# Mutating a nanobody against a Blastopirellula protein

The target is a carboxypeptidase regulatory-like domain-containing protein from Blastopirellula. Its site spans strand residues, including S43, M45, H56, L58 and I86, an acidic loop carrying D89 and D91, and a helical stretch at D103.

Target: MLLCAAVIVGLGAGCAGRNSNYPELAEVTGAVTVNGKPVENVSIMFDPESGGHASHGLTDAAGKFRLKYTGSTHGAELGPHKVTFIYGDADGPADVLPRKYADQTSSMNAEVTQEGPNEFTFDLKGK

Starting nanobody: DVQLVESGGGVVQPGGSLRLSCVASGYSFDYVFTGWYRQAPGKEREKVAHILIFMRIKYADSAKGRFTISRDESKNTVYLQMNSLRPEDTAAYYCRAITFIKNSDYWGQGTLVTVSS

In silico complex, binder last:
Amino acid sequence: MLLCAAVIVGLGAGCAGRNSNYPELAEVTGAVTVNGKPVENVSIMFDPESGGHASHGLTDAAGKFRLKYTGSTHGAELGPHKVTFIYGDADGPADVLPRKYADQTSSMNAEVTQEGPNEFTFDLKGK
Amino acid sequence: DVQLVESGGGVVQPGGSLRLSCVASGYSFDYVFTGWYRQAPGKEREKVAHILIFMRIKYADSAKGRFTISRDESKNTVYLQMNSLRPEDTAAYYCRAITFIKNSDYWGQGTLVTVSS
Repeated sequence: MLLCAAVIVGLGAGCAGRNSNYPELAEVTGAVTVNGKPVENVSIMFDPESGGHASHGLTDAAGKFRLKYTGSTHGAELGPHKVTFIYGDADGPADVLPRKYADQTSSMNAEVTQEGPNEFTFDLKGK
Repeated sequence: DVQLVESGGGVVQPGGSLRLSCVASGYSFDYVFTGWYRQAPGKEREKVAHILIFMRIKYADSAKGRFTISRDESKNTVYLQMNSLRPEDTAAYYCRAITFIKNSDYWGQGTLVTVSS
């Protein structure tokens, strides 16, 4: 266990009383477009390649999202993530996402860093 | 194999209240979409309310201000609190869920709500 005095200068584990079971998290925001157009109500999952806990977002009317980790806690684990998408409004328009993303045969990647910025734009191209 | 089981329906007088529950069993997962639908005799099924993932709720105009959808993730349960019930709310009420599993679209068997004097 590292001494807390050395950690005061900003090493990962932080002295902010976060001795919980949560790993270190960073805020993540971004946008989703389909062939360049913003899309609302797209659910986004950041699944850490380490096998940790996934984070989720939901796009707004401008196609923008902010990830939640659990309950009211925002952010995602550090490191590389596999990113997948589902159009979440079951009564909304059909065929909102290109098929390869809708059937999850394609995905995207993102690297979440402590330093940031963790702002990702995903353009889902295709039909 | 996911099963959705609704409960809480019954007969109530106009102005009364009922709370519907929808319990998911057989698989524990994050829901992308959960919602309540209803079908009155001789009518097409219509949406009442939904929750997208854990963040965005939407109500049909007929439900706004009277009905509240909520979710208890620890119990895999979605609720519909129905207040100020009217005879036109008489219908079979159905729970629907979509998950991050490809082509997942699950419906419950329905629970009957009758609002009459």

Every structure and binding outcome here is computed, not measured. Each step mutates the nanobody and compares it with the template, the best design so far. Numbering runs sequentially along each chain, without an antibody scheme.

## Step 1: F100L

F100L is predicted to be highly damaging. In the template, this CDR3 phenylalanine lies against target S43, M45, H56 and I86. With leucine there is no reliable docking, suggesting that the patch needs a broad, flat ring.

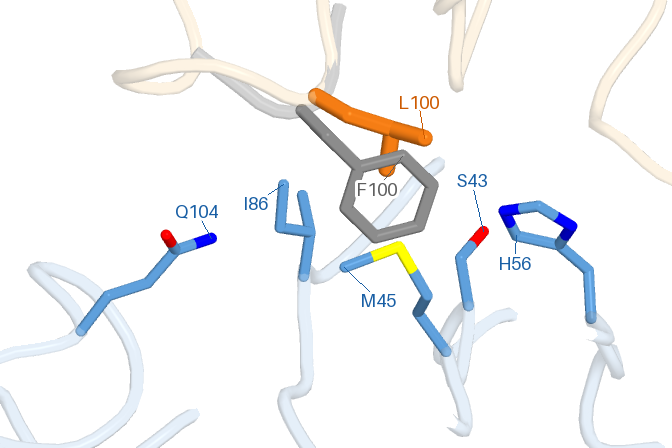
F100L laid onto the template's pose near target S43, M45, H56 and I86, with the old side chain gray, the new one orange and target residues blue. Here and below, any dashes link polar atoms that lie close in one sampled model; only those that persist from model to model count as bonds in the text.

## Step 2: R96K

R96K ranks far worse. The CDR3 arginine forms a salt bridge with target D91, while the lysine variant finds no convincing placement. Lysine keeps the charge but may lack the necessary reach or hydrogen-bonding geometry.

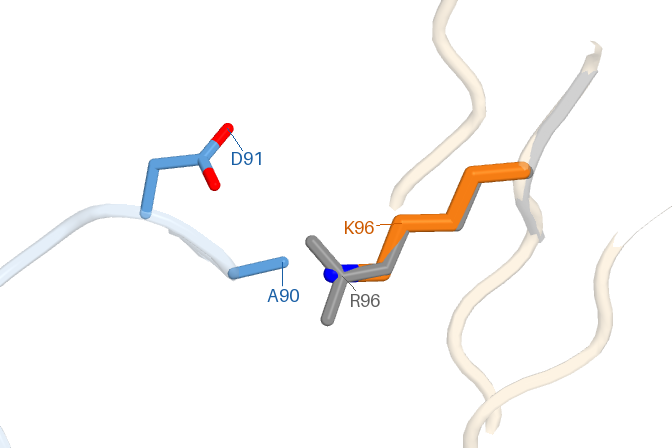
R96K laid onto the template's pose beside target A90 and D91.

## Step 3: F33W and L52A

Together, F33W and L52A are predicted to diminish binding. F33 in CDR1 rests on target D89 and A90, and L52 in CDR2 meets target N41, L58 and G88. Enlarging one while trimming the other leaves the pose uncertain, and either could be responsible.

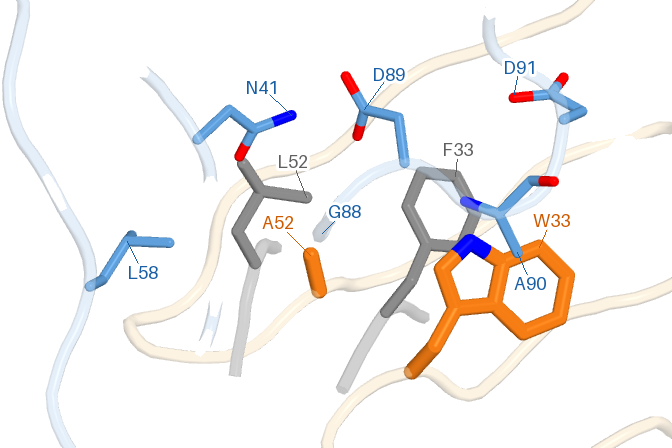
F33W and L52A with target N41, L58 and G88 through D91.

## Step 4: L52S

L52S is disfavored by the calculation, and no dependable pose emerges. A small, polar serine probably cannot replace leucine's hydrophobic bulk, which here lies against target N41, L58 and G88.

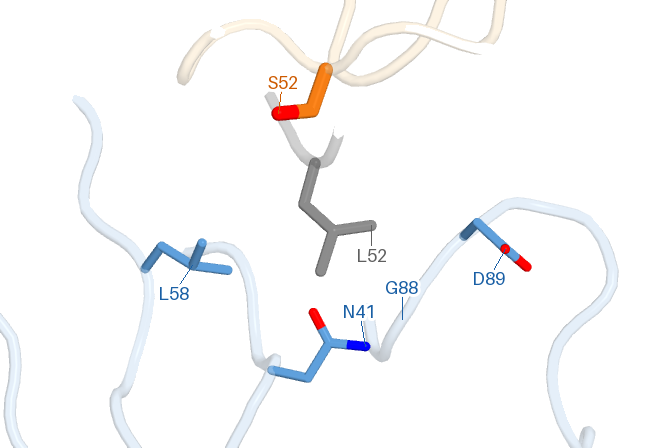
L52S near target N41, L58, G88 and D89.

## Step 5: F33G

F33G is predicted to bind much worse. Glycine removes the side chain that meets target D89 and A90, and the docking becomes unreliable. It also frees the backbone, which may loosen CDR1.

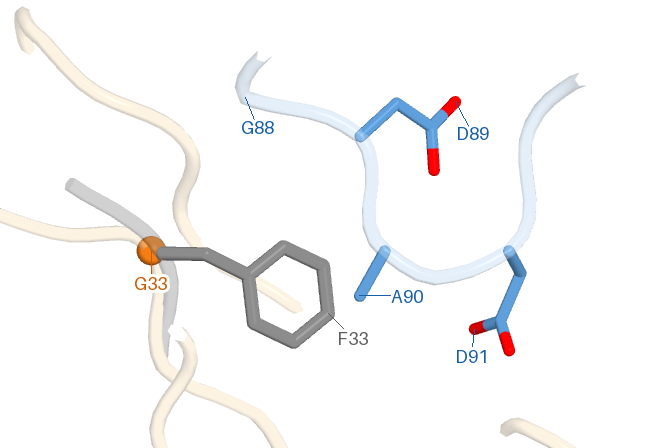
F33G laid onto the template's pose beside target G88 through D91.

## Step 6: H50N and F100L

The pairing of H50N and F100L ranks far worse, with no trustworthy pose. H50 in CDR2 only grazes target D89. Since F100L is already very damaging alone, this says little about asparagine at 50.

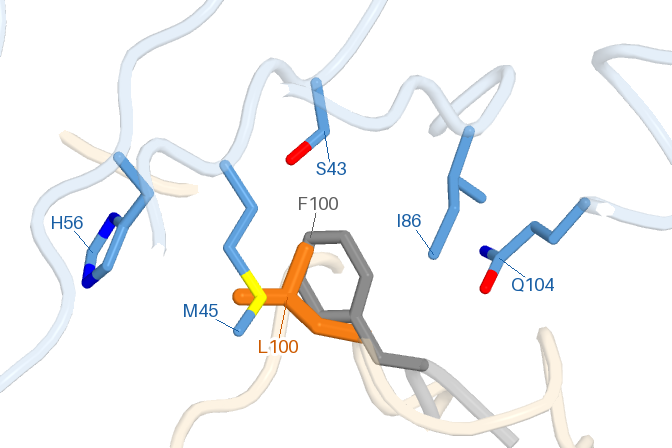
F100L near target S43, M45, H56, I86 and Q104.

## Step 7: I98Y

I98Y is predicted to be damaging. The CDR3 isoleucine sits against target A90, whereas the tyrosine variant has no well-defined position on the target. A long aromatic side chain may fit this space poorly.

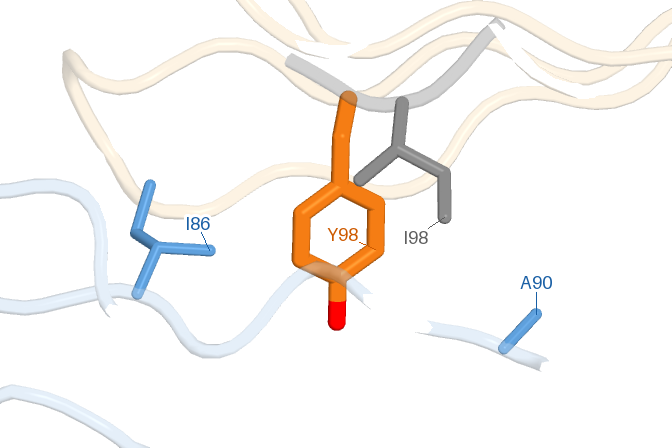
I98Y beside target I86 and A90.

## Step 8: F29N and F33P

F29N with F33P is predicted to boost binding, and both mutations enter the template. Neither residue at CDR1 position 29 touches the target consistently. P33 lies against target I86 and G88, where F33 met D89 and A90.

The pose shifts too. Binder Y31 reaches target H56, while framework K47 trades its packing on target D91 for packing and a hydrogen bond to the backbone at A90. Binder V32 leaves target I86, and Y37 loses its hydrogen bond to target D91. Proline may stiffen CDR1 in a useful shape, but neither mutation is tested alone, so the credit stays with the pair.

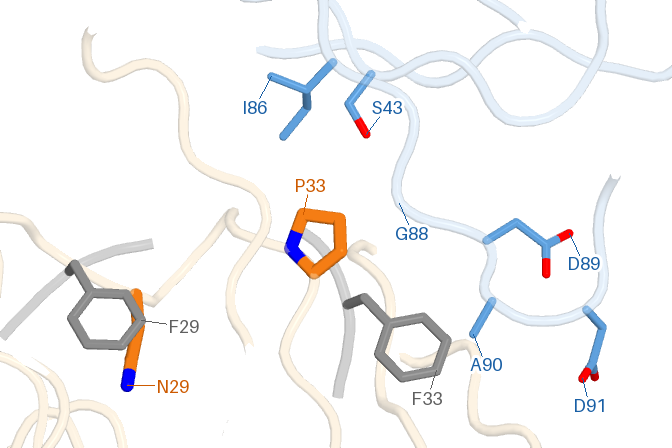
F33P and F29N with target S43, I86 and G88 through D91.

## Step 9: I101S

I101S ranks worse than the new template. This CDR3 isoleucine only brushes target D103 and Q104, and serine keeps just the light touch on Q104. Elsewhere, binder K58 stops packing against target D91. Such faint local contacts leave the cause unclear.

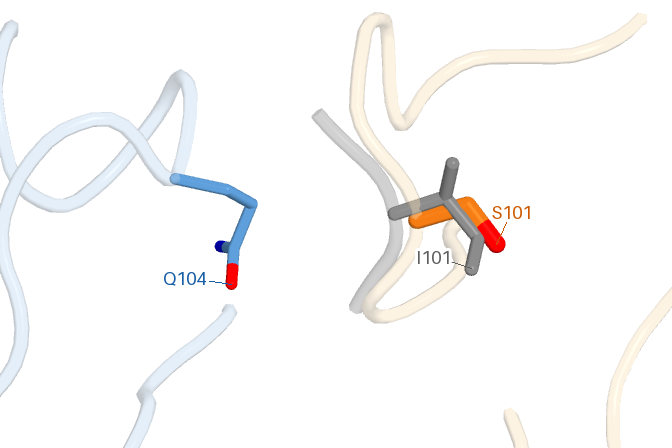
I101S beside target Q104.

## Step 10: F54V

F54V is predicted to be tolerated, ranking about level, so the template keeps F54. The CDR2 ring covers target G57, L58 and K68, while valine makes no lasting contact. Binder Y31 may compensate, gaining contacts with target G57 and L58 and a backbone hydrogen bond involving S43. Binder H50 loses its hydrogen bond to the target's A90 backbone.

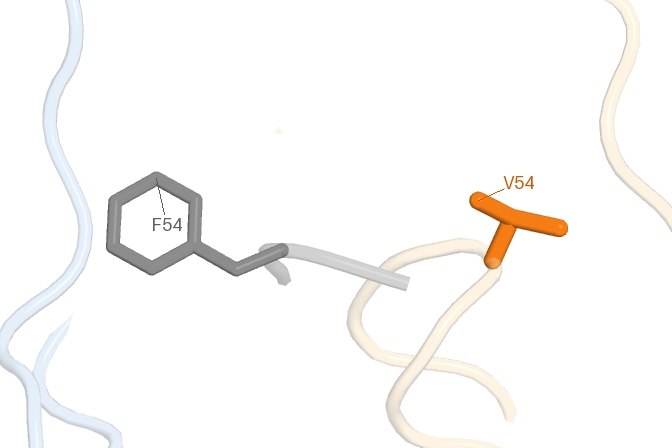
F54V with the old binder laid onto the new pose and no target residue close enough to draw.

## Step 11: I98L

I98L is strongly disfavored by the calculation. I98 now nestles against target I86 and G88, and its isomer leucine yields no credible pose. Together with the tyrosine result, this suggests that isoleucine's compact shape, branched next to the backbone, matters.

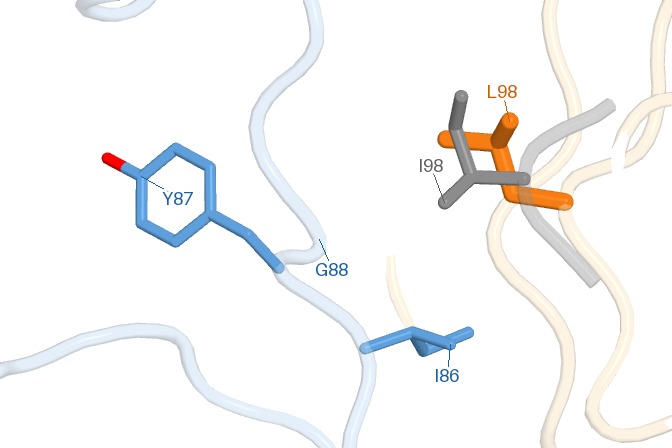
I98L near target I86, Y87 and G88.

## Step 12: Y31K and H50F

Combining Y31K and H50F is predicted to diminish binding sharply. Y31 in CDR1 leans on target H56, while H50 lies along target D89, A90 and D91 and hydrogen-bonds to the A90 backbone. Phenylalanine cannot make that bond, and lysine replaces a ring with a flexible charge. The docking becomes uncertain, and the two effects cannot be separated.

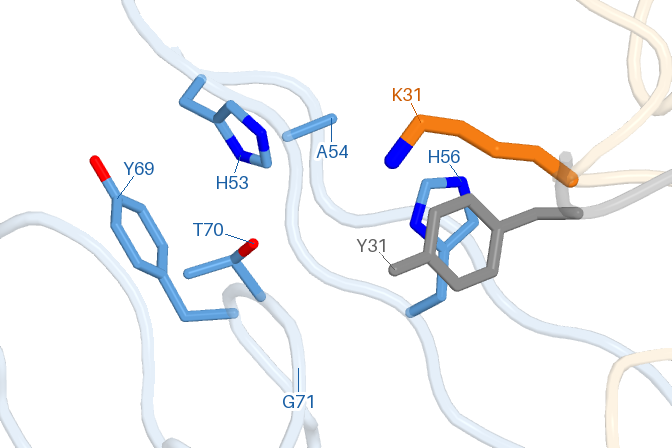
Y31K laid onto the template's pose near target H53, H56 and Y69.

## Step 13: Y31N

Y31N is predicted to be advantageous and joins the template. Asparagine keeps tyrosine's contact with target H56 and adds a hydrogen bond, so a short amide seems to suit this histidine. Binder K47 gains a salt bridge with target D91, and binder I53 meets target S43. In exchange, binder H50 lets go of target A90, and binder K58 stops packing on target D89.

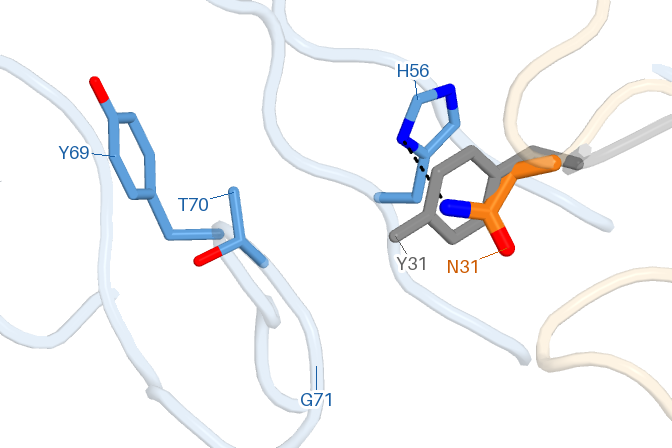
Y31N near target H56, Y69, T70 and G71.

## Step 14: N103S

N103S ranks much worse. Binder N103 in CDR3 shares a backbone-to-backbone hydrogen bond with target D103, while serine has no stable contact. Because the bond uses main-chain atoms, asparagine probably helps by shaping the loop. A new hydrogen bond from binder R56 to target N41 does not offset the loss.

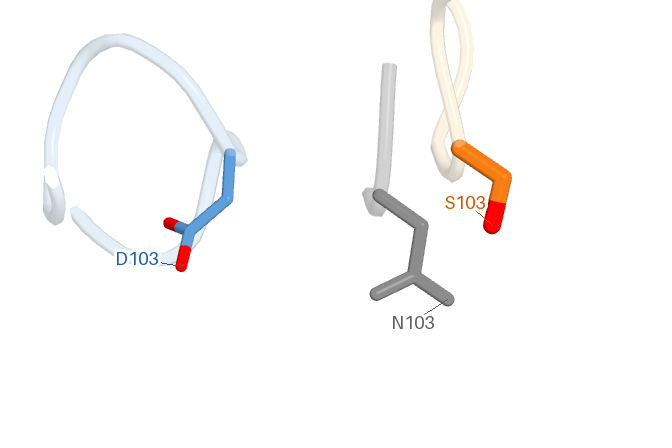
Binder N103S beside target D103.

## Step 15: L52N

L52N is predicted to bind far worse, with no reliable pose. L52 now only skims target G88, so direct contacts hardly explain this. Every replacement tried here is less hydrophobic, and leucine may help support CDR2 itself.

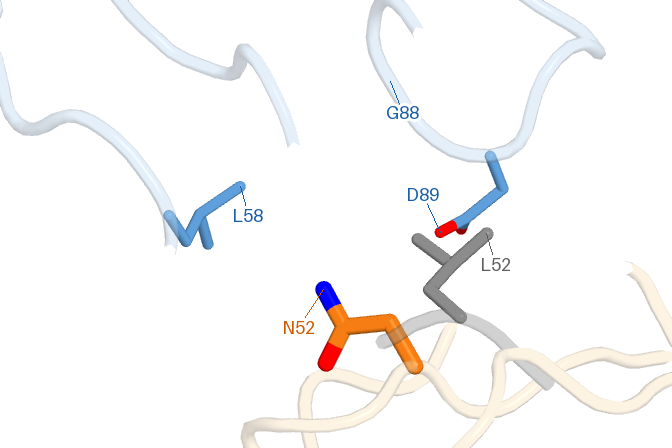
L52N near target L58, G88 and D89.

## Step 16: D105T

D105T is predicted to be very damaging. Neither side chain at this CDR3 position holds a target contact, so the effect is presumably indirect. Binder N31 loses its hydrogen bond to target H56, although binder K47 gains a salt bridge with target D89 and R96 packs against target A90.

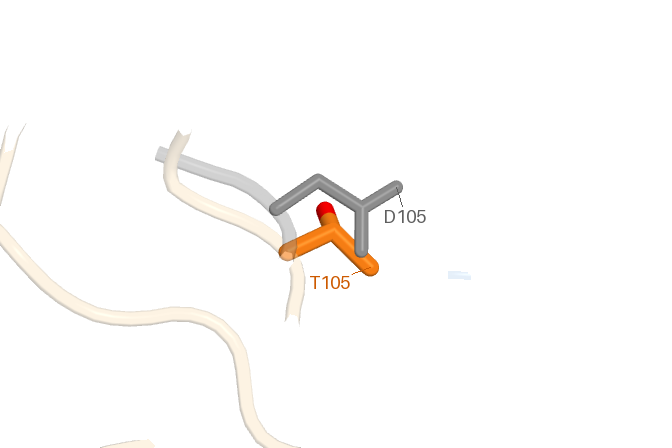
D105T, with no target residue close enough to draw.

## Step 17: D30R

The calculation heavily disfavors D30R. The CDR1 aspartate sits at the fringe of target H53 and H56, and the arginine variant has no convincing docking. A long, positive side chain may sit badly near these histidines, though the slight contacts cannot establish that.

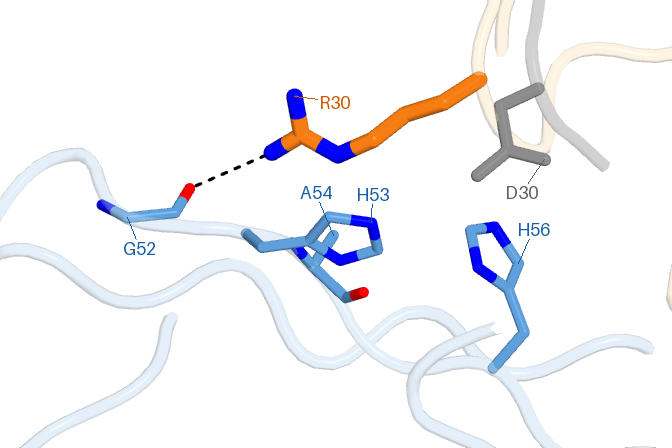
D30R near target G52, H53, A54 and H56.

## Step 18: F54V and N103S

F54V with N103S ranks far worse. In this template F54 covers target H56, G57, L58 and K68, and binder N103 has its backbone bond to target D103. The variant lacks a dependable pose. N103S alone is enough for a large drop, so the share due to F54V is unknown.

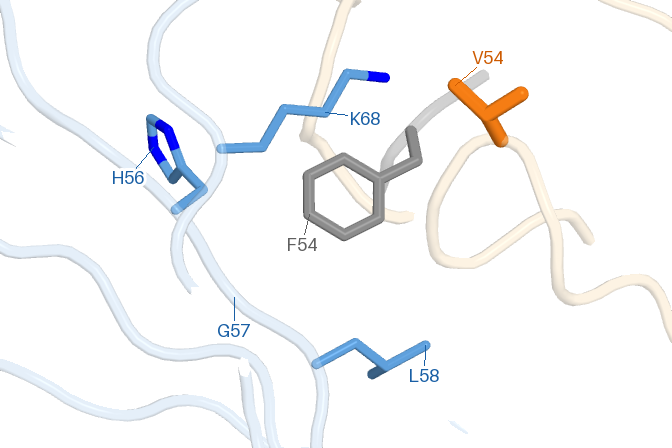
F54V near target H56, G57, L58 and K68.

## The final design

The best design comes from step 13 and carries F29N, Y31N and F33P. It ranks far better than the start, with a moderately confident predicted interface.

Final nanobody: DVQLVESGGGVVQPGGSLRLSCVASGYSNDNVPTGWYRQAPGKEREKVAHILIFMRIKYADSAKGRFTISRDESKNTVYLQMNSLRPEDTAAYYCRAITFIKNSDYWGQGTLVTVSS

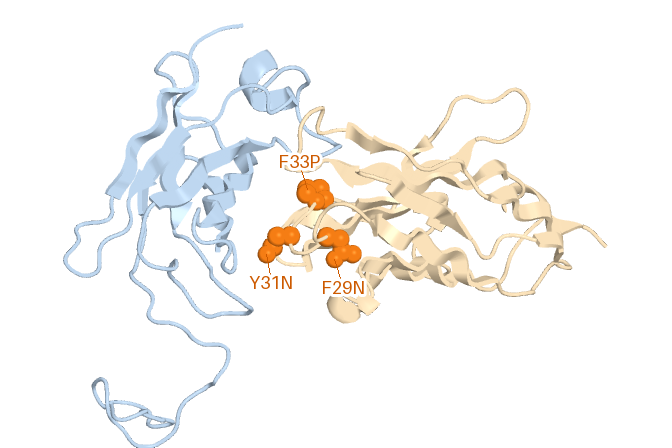
The final complex, with the target pale blue, the binder pale orange and side chains that differ from the start as orange spheres.

## What this target wants from a binder

The predictions favor an aromatic anchor on the target's strands. Binder F100 spans target S43, I44, M45, H56, T84, F85 and I86, and leucine is a poor substitute. Binder I98 and P33 also meet target I86, with isoleucine preferred at 98 and proline favored at 33 alongside N29. Binder I53, F54 and R56 surround target L58, although valine is tolerated at 54 in an earlier template.

The favored polar contacts are a short amide at binder 31 for target H56, asparagine at binder 103 for the backbone bond to target D103, and positive charges facing the acidic loop. There, binder K47 pairs with target D91 and binder K58 with target D89. Arginine is preferred at 96, at least in the starting pose.

The calculations argue against glycine at binder 33, small polar residues at 52 or 101, arginine at 30 and threonine at 105. Several of these positions make little or no contact with the target, so a sparse footprint is no reason to assume that a residue can change freely.